Designing an antibody Fv against a Eubacteriales cupin domain

An isoleucine on one of the target's strands offered a greasy foothold amid mostly polar and charged neighbors. The target was a cupin domain-containing protein from Eubacteriales, possibly a single domain of it, and the binder was an antibody Fv. Every structure and every effect on binding described here came from prediction, so they are plausible estimates rather than measurements.

Target sequence: MNCEKCAEQRDYGMNPYVVNAEQCTIQNRNYRRAVWTGCYLQMTVMSISACEETGPEFHKDMDQYIRVEQGNAIVKVGRRRKCMDLQESMCRGDAVFVPSGNWHNIINIGKIPLKLSVIYAPPHYRKGTVNQTKTDDLHR

Starting Fv: VH: QVQLQESGPGLVKPSETLSLTCAVSGYSNLSTIVFGWIRQPPGKGLEWIGSIFGSGAAKYNPSLKSRVTISVDTSKNQFSLKLSSVTAADTAVYYCAGLDLLNLAKENWGQGTLVTVSS VL: QSVLTQPPSVSAAPGQKVTISCSGSSSNIGSKDVSWYQQLPGTAPKKLIYDDELRASGIPDRFSGSKSGTSATLGITGLQTGDEADYYCGTWDSSRGWVFGGGTKLEIK

The two are predicted to dock like this:
């Protein structure tokens, strides 16, 4: 099936928008790019290089949904930074729900880029955010 | 129980390629394991050579990167080290090691094998 | 010179306490998790501590790790003659990959 609904790299938030989420996620070359930012939720897409990781992150006031569209990962989630009780592998089609007040980390264990789609509720990044590298993402 | 065992020639001539194999057993899923090569010259400290995921993705010590290749063969439960253009400075005990990314509390090392670079 | 600086040796009597320091920088200890290793004479290294402060499997609680800023510390209490070994810190460095400290020889007097 050939779907081309992700040709432009902009944030279409506040407007109705139909996107091929898998294609949009796989084609993304940035560490993170905001795809759609509304009042109550935000979709971003991520690319994590082979052998790299997000590093431990914590959000006290939002939930996340994270789906693997390409690659293989280890996900760790828990209330304590040093002892994250949930630890599992993820492959294409797997998703993890990260409730508020939990630490999480995602590690690319494959040799191709790990492509993730991420929903934040409520939105976390500024509308239209494009962070080409992990370092750019950390400076926000 | 996890076991790692280094094997290969104990004597290598200068300018040739040092080649070692690590046989691995006891891991249930190699895809979550990071394997490493570490060396220790006699009487000296530890030096990381490089690491490889079960997927085949590798990272190398930049000081050695131009001369080193690490490979994994999951069908044989083995990973290997090739270090080219060796000199006497490469004489060391070579260790292989494995770390399960789902259980960082356990890291397993082989017993080590001495490789001497000499004419 | 090692990227991570450790004292070359420390000594103490049986039953006493010792600390071993590991000094680095913001590109390694300051931003990455630290591990500690024990190497008994004639043997392979064994992990004692991972993630700055967590004990590896089977390691007794008289071994402890901590980190402050760009410096990490291994603590050993209730010293036994079997603790006489070389001790190494290790961590990732943003430009050099995995690095070990130069090692500290613990002598039990």
């Amino acid at each position: 099936m050939n779907c081309e609904k992700c040709a432009e790299q902009r944030d279409y938030g506040m407007n109705p928008y139909v996107v091929n989420a898998e294609q949009c996620t796989i084609q993304n070359r940035n560490y993170r790019r905001a795809v759609w930012t509304g009042c109550y939720l935000q979709m971003t897409v991520m690319s994590i290089s082979a052998c790299e990781e997000t590093g431990p992150e914590f959000h006290k006031d939002m939930d996340q949904y994270i789906r693997v569209e390409q690659g293989n990962a280890i996900v760790k989630v828990g209330r304590r930074r040093k002892c994250m009780d949930l630890q599992e592998s993820m492959c294409r089609g797997d998703a993890v729900f990260v409730p508020s007040g939990n630490w999480h980390n995602i590690i690319n264990i494959g040799k191709i880029p790990l492509k993730l789609s991420v929903i934040y509720a409520p939105p976390h990044y500024r509308k239209g955010t494009v962070n080409q590298t992990k370092t750019d993402d950390l400076h926000r | 129980q996890v076991q790692l065992q280094e094997s290969g020639p104990g004597l290598v001539k200068p300018s040739e390629t040092l080649s070692l194999t690590c046989a691995v057993s006891g891991y249930s899923n190699l895809s979550t394991i990071v394997f490493g090569w570490i060396r220790q010259p006699p009487g000296k400290g530890l030096e990381w050579i490089g690491s490889i995921f079960g997927s085949g993705a590798a990272k190398y010590n930049p000081s050695l990167k131009s001369r080193v290749t690490i490979s994994v063969d999951t069908s044989k439960n083995q990973f290997s080290l090739k270090l080219s253009s060796v000199t006497a400075a490469d004489t060391a005990v070579y260790y292989c090691a494995g770390l399960d990314l789902l259980n960082l509390a356990k890291e397993n090392w082989g017993q080590g094998t001495l490789v001497t670079v000499s004419s | 010179q090692s990227v991570l600086t450790q004292p070359p040796s420390v000594s103490a009597a049986p039953g006493q306490k010792v600390t071993i320091s590991c000094s680095g920088s913001s590109s390694n200890i300051g931003s990455k998790d630290v591990s500690w290793y024990q190497q008994l004479p004639g043997t392979a290294p064994k992990k004692l501590i991972y993630d700055d402060e967590l004990r590896a499997s089977g390691i007794p609680d008289r071994f402890s790790g901590s980190k402050s800023g760009t410096s990490a510390t291994l603590g050993i209490t209730g010293l036994q003659t079997g603790d006489e070994a070389d001790y190494y810190c290790g961590t990732w460095d943003s430009s050099r990959g995995w690095v070990f400290g130069g090692g500290t020889k613990l002598e039990i007097k």

Residues are numbered sequentially along each chain, not by an antibody scheme. Binder residues carry VH or VL, and all others belong to the target.

In the starting model, VH Thr32 of CDR-H1 and VH Leu101 and Leu102 of CDR-H3 gathered around target Ile74. CDR-H2 lay against the target loops bearing Cys51 and Ile109, while VL aspartates met target Lys82. Each variant was built on and compared with the reference, the best design up to that point, which at first was the starting Fv.

VH F53Y left the prediction about where it was. This CDR-H2 phenylalanine rested against target Cys51 and Ile109, and tyrosine did the same. The ring presumably supplied the useful nonpolar surface, while the added hydroxyl found no partner. The mutation was not kept.

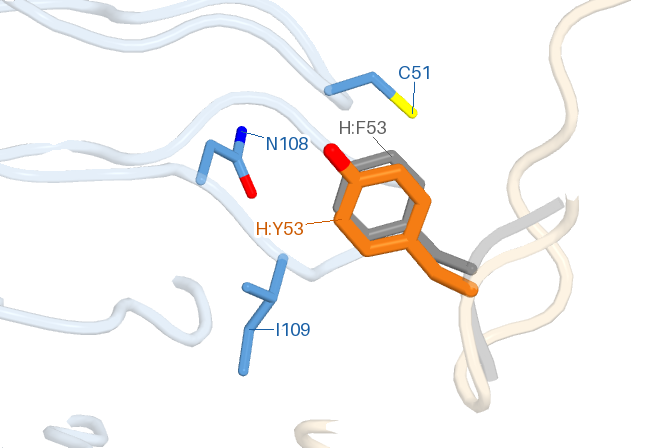
VH F53Y beside target Cys51, Asn108 and Ile109, with the old side chain in gray, the new one in orange and target residues in blue. In every panel, a dashed line is a polar contact in that particular model; the description keeps to bonds found in a majority of the models.

Combining VH F53L with VL D33E also had a roughly neutral predicted effect. The smaller leucine still reached target Ile109 but no longer Cys51. In CDR-L1, the longer glutamate formed its salt bridge with target Arg81 instead of Lys82, and VL Asp51 took up a salt bridge with Lys82. The charges seemed able to trade partners, although offsetting effects of the two mutations could not be excluded. The reference stayed.

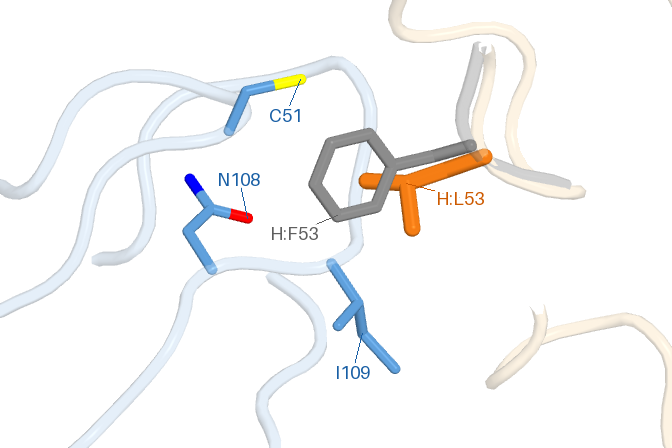
VH F53L with target Cys51, Asn108 and Ile109.

The CDR-H3 pair VH L102F and L104I was favored by the calculation. VH Phe102 lay against target Ile74, Gln87 and Glu88, just as leucine had, and VH position 104 only grazed target Lys76 before and after. A broad ring could plausibly cover the isoleucine and the aliphatic parts of its polar neighbors more fully, but this variant alone could not divide the credit. Both mutations entered the reference.

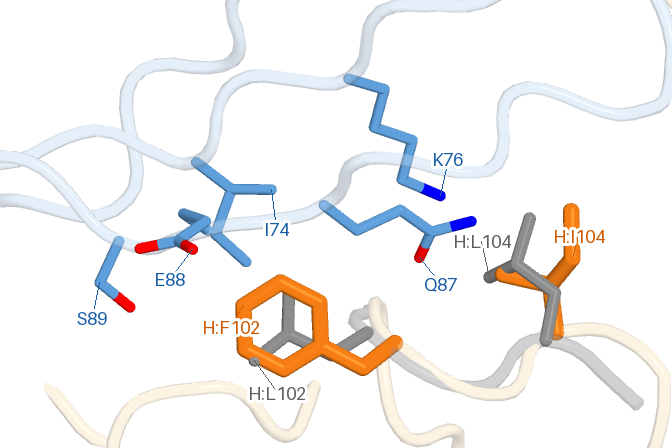
VH L102F and L104I with target Ile74, Lys76, Gln87, Glu88 and Ser89.

For VH F53V together with VH S55L, the predicted effect was negative. Valine kept target Ile109 and lost Cys51. VH Ser55 had hydrogen-bonded to the backbone of target Ile109 and sat against Gly110, whereas leucine, which has no hydroxyl, merely brushed Lys111. VH Ala57 also lost its contact with that lysine. Replacing a small polar anchor with a bulky group may have loosened CDR-H2, though the valine could have shared the blame. Both were dropped.

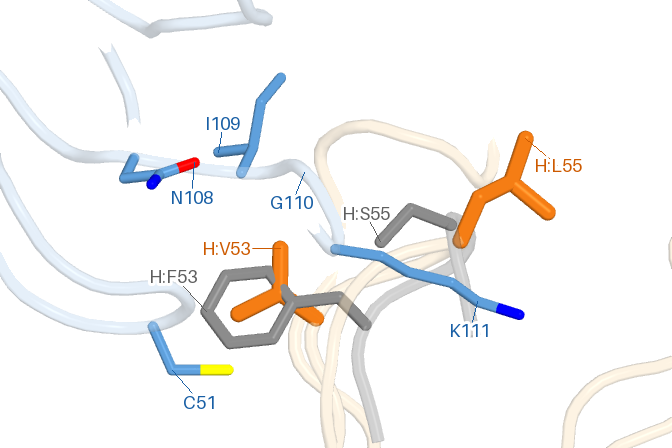
VH F53V and S55L with target Cys51, Ile109, Gly110 and Lys111.

VH K59Y with VH F102Y was strongly disfavored by the calculation. In the reference, VH Lys59 of CDR-H2 lay against target Cys51, hydrogen-bonded to its backbone and formed a salt bridge with Glu52, while VH Phe102 covered the Ile74 patch. The variant could not be placed reliably on the target, so there were no new contacts to interpret. It had removed a paired charge and added a hydroxyl at a packing site, and either might have mattered. It was discarded.

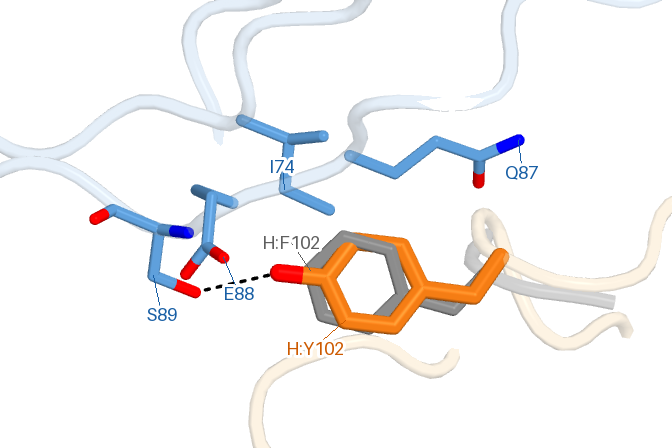
VH F102Y with target Ile74, Gln87, Glu88 and Ser89.

The calculation was indifferent to VH G54A. Neither glycine nor alanine held a lasting contact with the target from this CDR-H2 position. The loop apparently had room for a methyl group but no use for it, and glycine was retained.

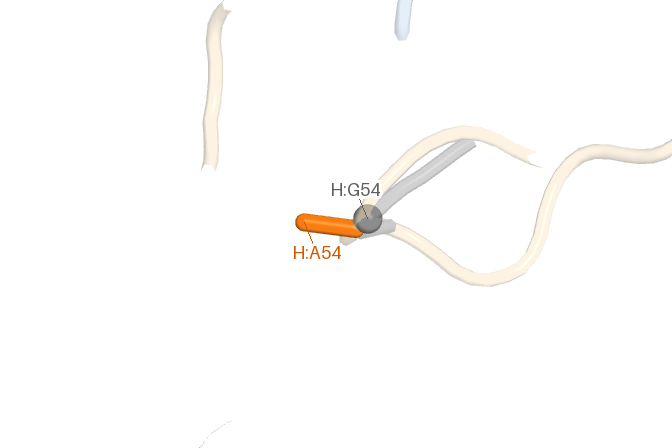
VH G54A, with no target residue near enough to be drawn.

VH F53M made no appreciable difference to the prediction. Methionine touched target Cys51 and Ile109, as phenylalanine had. A flexible nonpolar chain could apparently stand in for the ring, suggesting that this spot called for hydrophobic surface more than aromaticity. Phenylalanine remained in the reference.

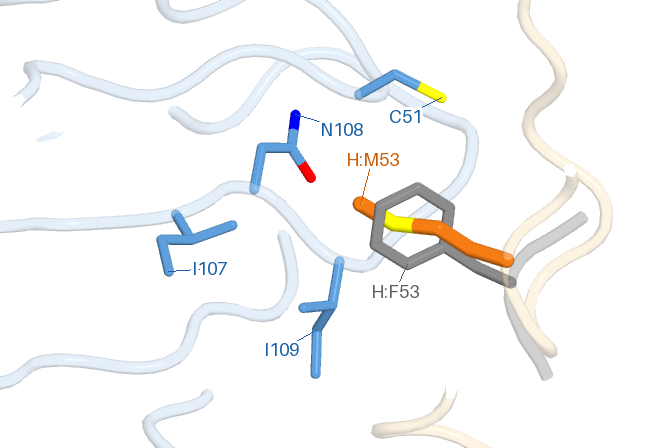
VH F53M with target Cys51, Ile107, Asn108 and Ile109.

With VH I33V, the predicted effect was again neutral. This CDR-H1 residue made no persistent target contact in either form, so trimming a carbon had little evident way to alter the interface. The mutation was not carried forward.

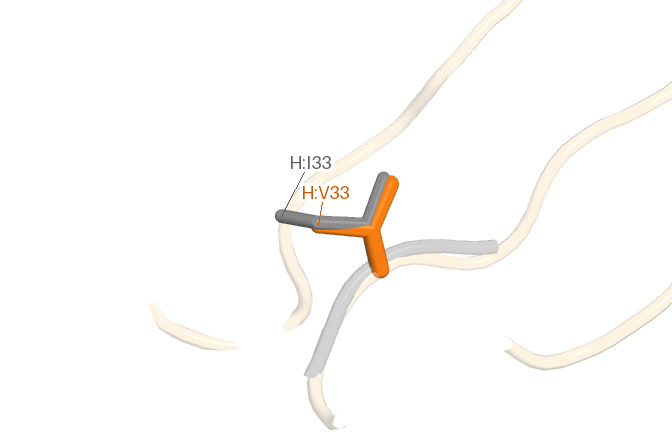
VH I33V, which has no target residue close enough to show.

VH A57D had a large negative predicted effect. The CDR-H2 alanine had nestled against target Lys111. Aspartate kept that contact and added target Ala50 and Cys51, but formed no salt bridge with the lysine. A likely explanation is that the carboxylate was crowded against nonpolar groups, giving up water without compensation. A nearby opposite charge does not guarantee an ion pair, and alanine stayed.

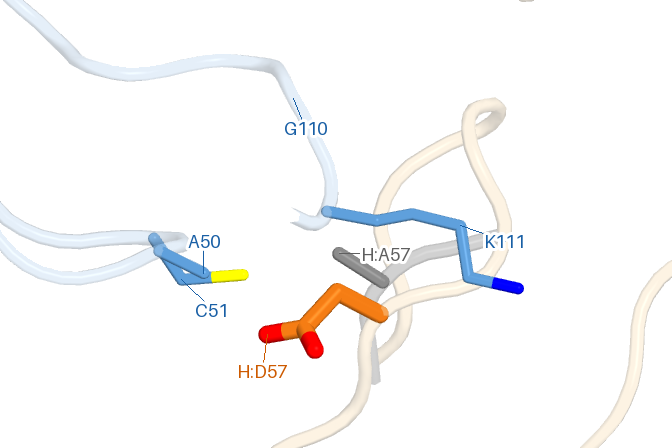
VH A57D with target Ala50, Cys51, Gly110 and Lys111.

On its own, VH F102Y was heavily disfavored by the calculation. Tyrosine preserved the contacts with target Ile74, Gln87 and Glu88 and added hydrogen bonds to both the backbone and the side chain of Ser89. The contacts therefore did not explain the loss. Perhaps the hydroxyl cost more to desolvate than its bonds repaid, or nudged the ring from its best position. This mutation could have been enough to account for the earlier result with VH K59Y, and it was not kept.

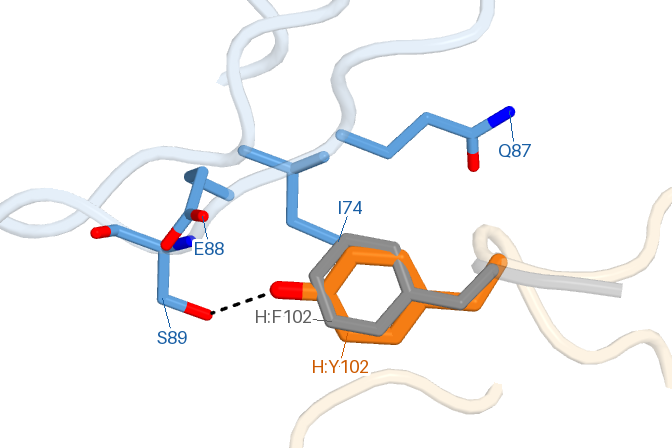
VH F102Y against target Ile74, Gln87, Glu88 and Ser89.

When VH F53M was paired with VH G56Q, the predicted effect was strongly negative. VH Phe53 had contacted target Cys51 and Ile109, and VH Gly56 had just skimmed Lys111, but the variant yielded no trustworthy binding geometry. Because the methionine alone had been neutral, suspicion fell on the glutamine. Glycine permits backbone angles that other residues resist, and the CDR-H2 turn may have needed that freedom or lacked space for a side chain. The reference was unchanged.

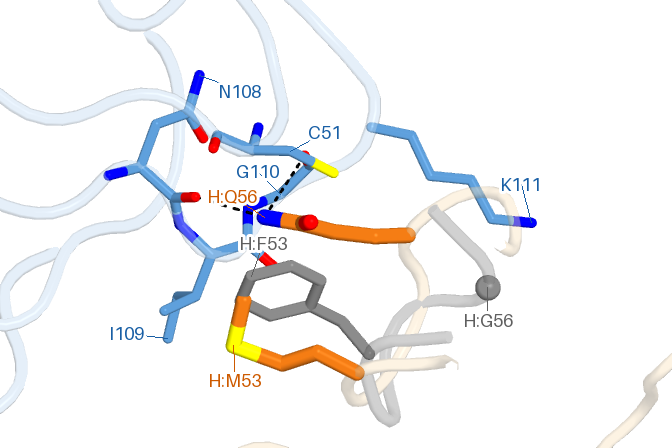
VH F53M and G56Q with target Cys51, Ile109, Gly110 and Lys111.

VH T32Y had a positive predicted effect. Threonine had reached only target Ile74, while tyrosine extended from CDR-H1 across Ile74, Ser89 and Ile109 and hydrogen-bonded to Ser89. The ring probably helped by joining the two isoleucines into one covered patch, with its hydroxyl meeting a polar partner. This variant became the reference, in which VH Phe102 also touched target Ser89.

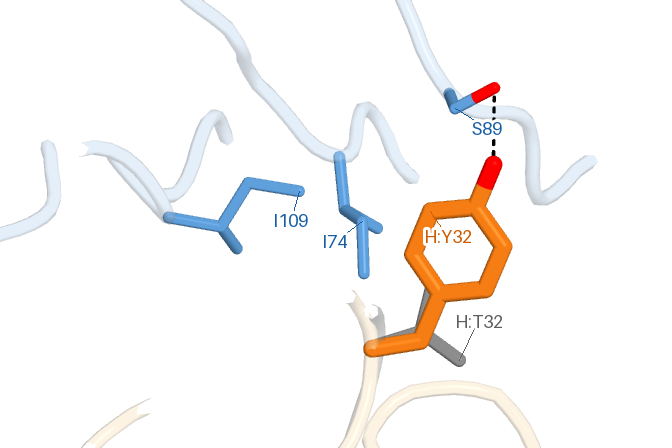
VH T32Y with target Ile74, Ser89 and Ile109.

Made in this new background, VH F102Y was once more strongly disfavored. The ring still met target Ile74, Gln87 and Glu88, but exchanged its packing against Ser89 for a hydrogen bond to that residue's backbone. The repeated result suggested that a hydroxyl was poorly accommodated here even when it could bond. Phenylalanine was retained.

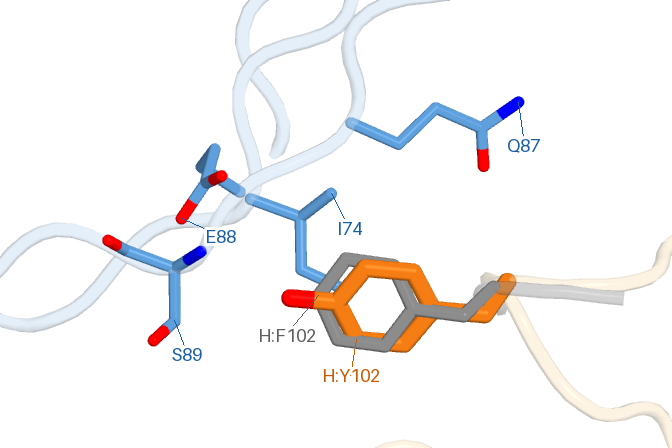
VH F102Y near target Ile74, Gln87, Glu88 and Ser89.

The calculation favored VL D51Y, in CDR-L2. The backbone hydrogen bond between this position and target Lys82 survived, and the new ring also leaned against the lysine. Nearby, VL Glu53 gained both packing and a salt bridge with Lys82. Lysine offers a long hydrocarbon stem as well as a charged tip, and an aromatic ring with acids alongside plausibly served both. VL Lys32 came close to target Lys134, a potentially repulsive pairing that did not cancel the predicted gain. The mutation joined the reference.

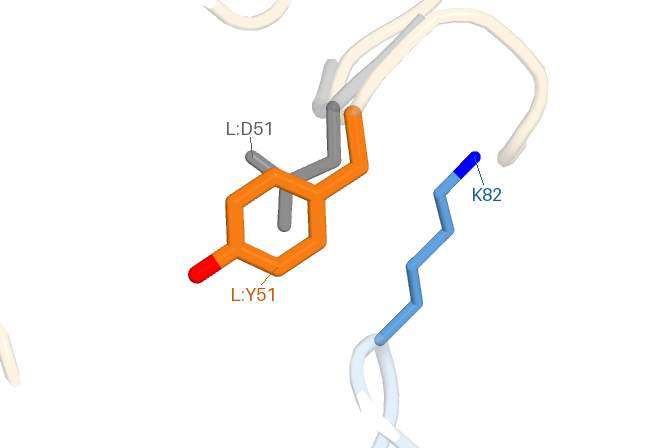
VL D51Y with target Lys82.

Reverting CDR-H3 with VH F102L gave a negative predicted effect. Leucine kept target Ile74 and Gln87 but lost Glu88 and Ser89. VL Lys32 also moved away from target Lys134, without rescuing the variant. This isolated the value of the phenylalanine, probably its wider coverage of the strands, and suggested that it had driven the earlier gain with VH L104I. The reference stood.

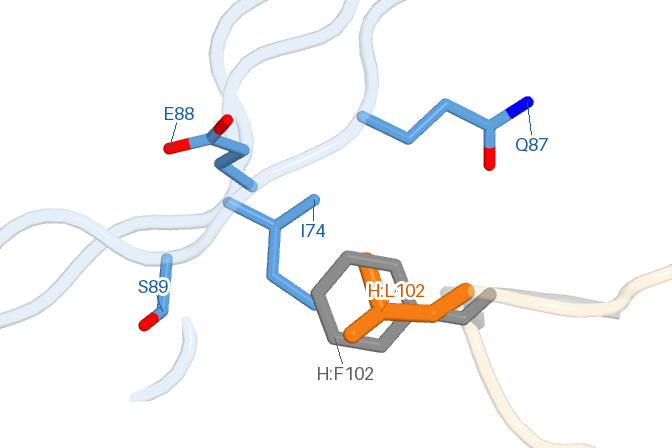
VH F102L with target Ile74, Gln87, Glu88 and Ser89.

VH A57Q was disfavored by the calculation. Glutamine lost the alanine's contact with target Lys111 and lay against Ala50 and Cys51 instead, and the two like-charged lysines again separated. Since a neutral amide also did poorly, the trouble with aspartate was probably not charge alone. The position seemed to suit a small nonpolar residue, and alanine was kept.

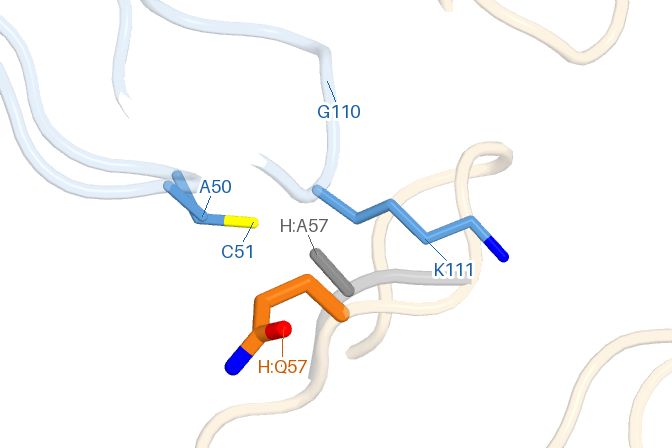
VH A57Q with target Ala50, Cys51, Gly110 and Lys111.

For VH K59Y combined with VH F102L, the predicted effect was large and negative. Tyrosine still touched target Cys51 but lost the hydrogen bond to its backbone and the salt bridge with Glu52. Leucine again covered only target Ile74 and Gln87, and VL Lys32 left target Lys134. The drop exceeded that for the leucine alone, implying that the polar interactions of VH Lys59 mattered. Neither mutation was adopted.

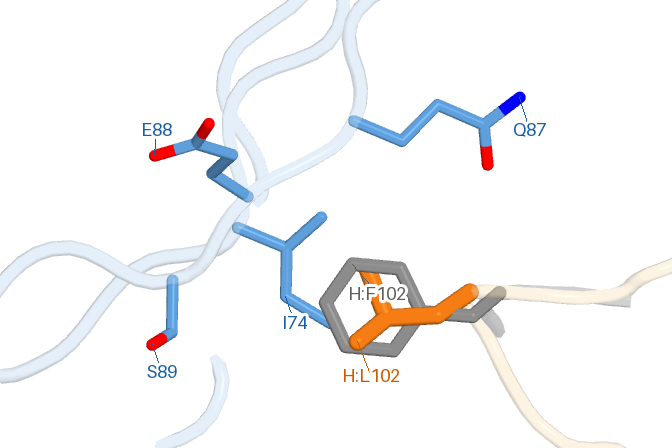
VH F102L beside target Ile74, Gln87, Glu88 and Ser89.

The best design overall carried VH T32Y, L102F and L104I with VL D51Y. It was strongly favored over the starting Fv, and its interface was predicted with confidence.

Final Fv: VH: QVQLQESGPGLVKPSETLSLTCAVSGYSNLSYIVFGWIRQPPGKGLEWIGSIFGSGAAKYNPSLKSRVTISVDTSKNQFSLKLSSVTAADTAVYYCAGLDLFNIAKENWGQGTLVTVSS VL: QSVLTQPPSVSAAPGQKVTISCSGSSSNIGSKDVSWYQQLPGTAPKKLIYYDELRASGIPDRFSGSKSGTSATLGITGLQTGDEADYYCGTWDSSRGWVFGGGTKLEIK

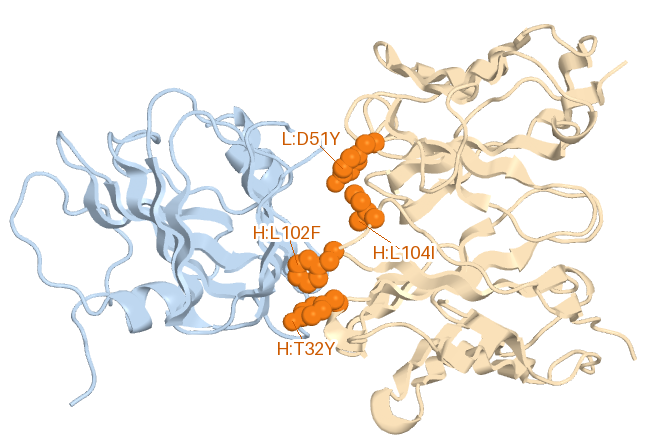
The final complex, with the target in pale blue, the binder in pale orange and side chains that differ from the start as orange spheres.

For this target, the predictions favored aromatic coverage around target Ile74: tyrosine at VH 32, reaching Ser89 and Ile109, and phenylalanine at VH 102, beside VH Leu101 with its backbone bond to Lys76. In CDR-H2, they favored keeping a sizable hydrophobic residue at VH 53, small residues in VH Ser55, Gly56 and Ala57, and VH Lys59 for target Glu52 and the Cys51 backbone, although the evidence at VH 55, 56 and 59 came from paired mutations. Target Lys82 was best matched by VL Tyr51 and Leu54 for packing and VL Asp52 and Glu53 for charge, with VL Asp33 pairing with target Arg81. The predictions argued against tyrosine or leucine at VH 102, larger polar side chains at VH 57, and bulk at VH 55 or 56. An added contact or hydrogen bond was not in itself a sign of better predicted binding.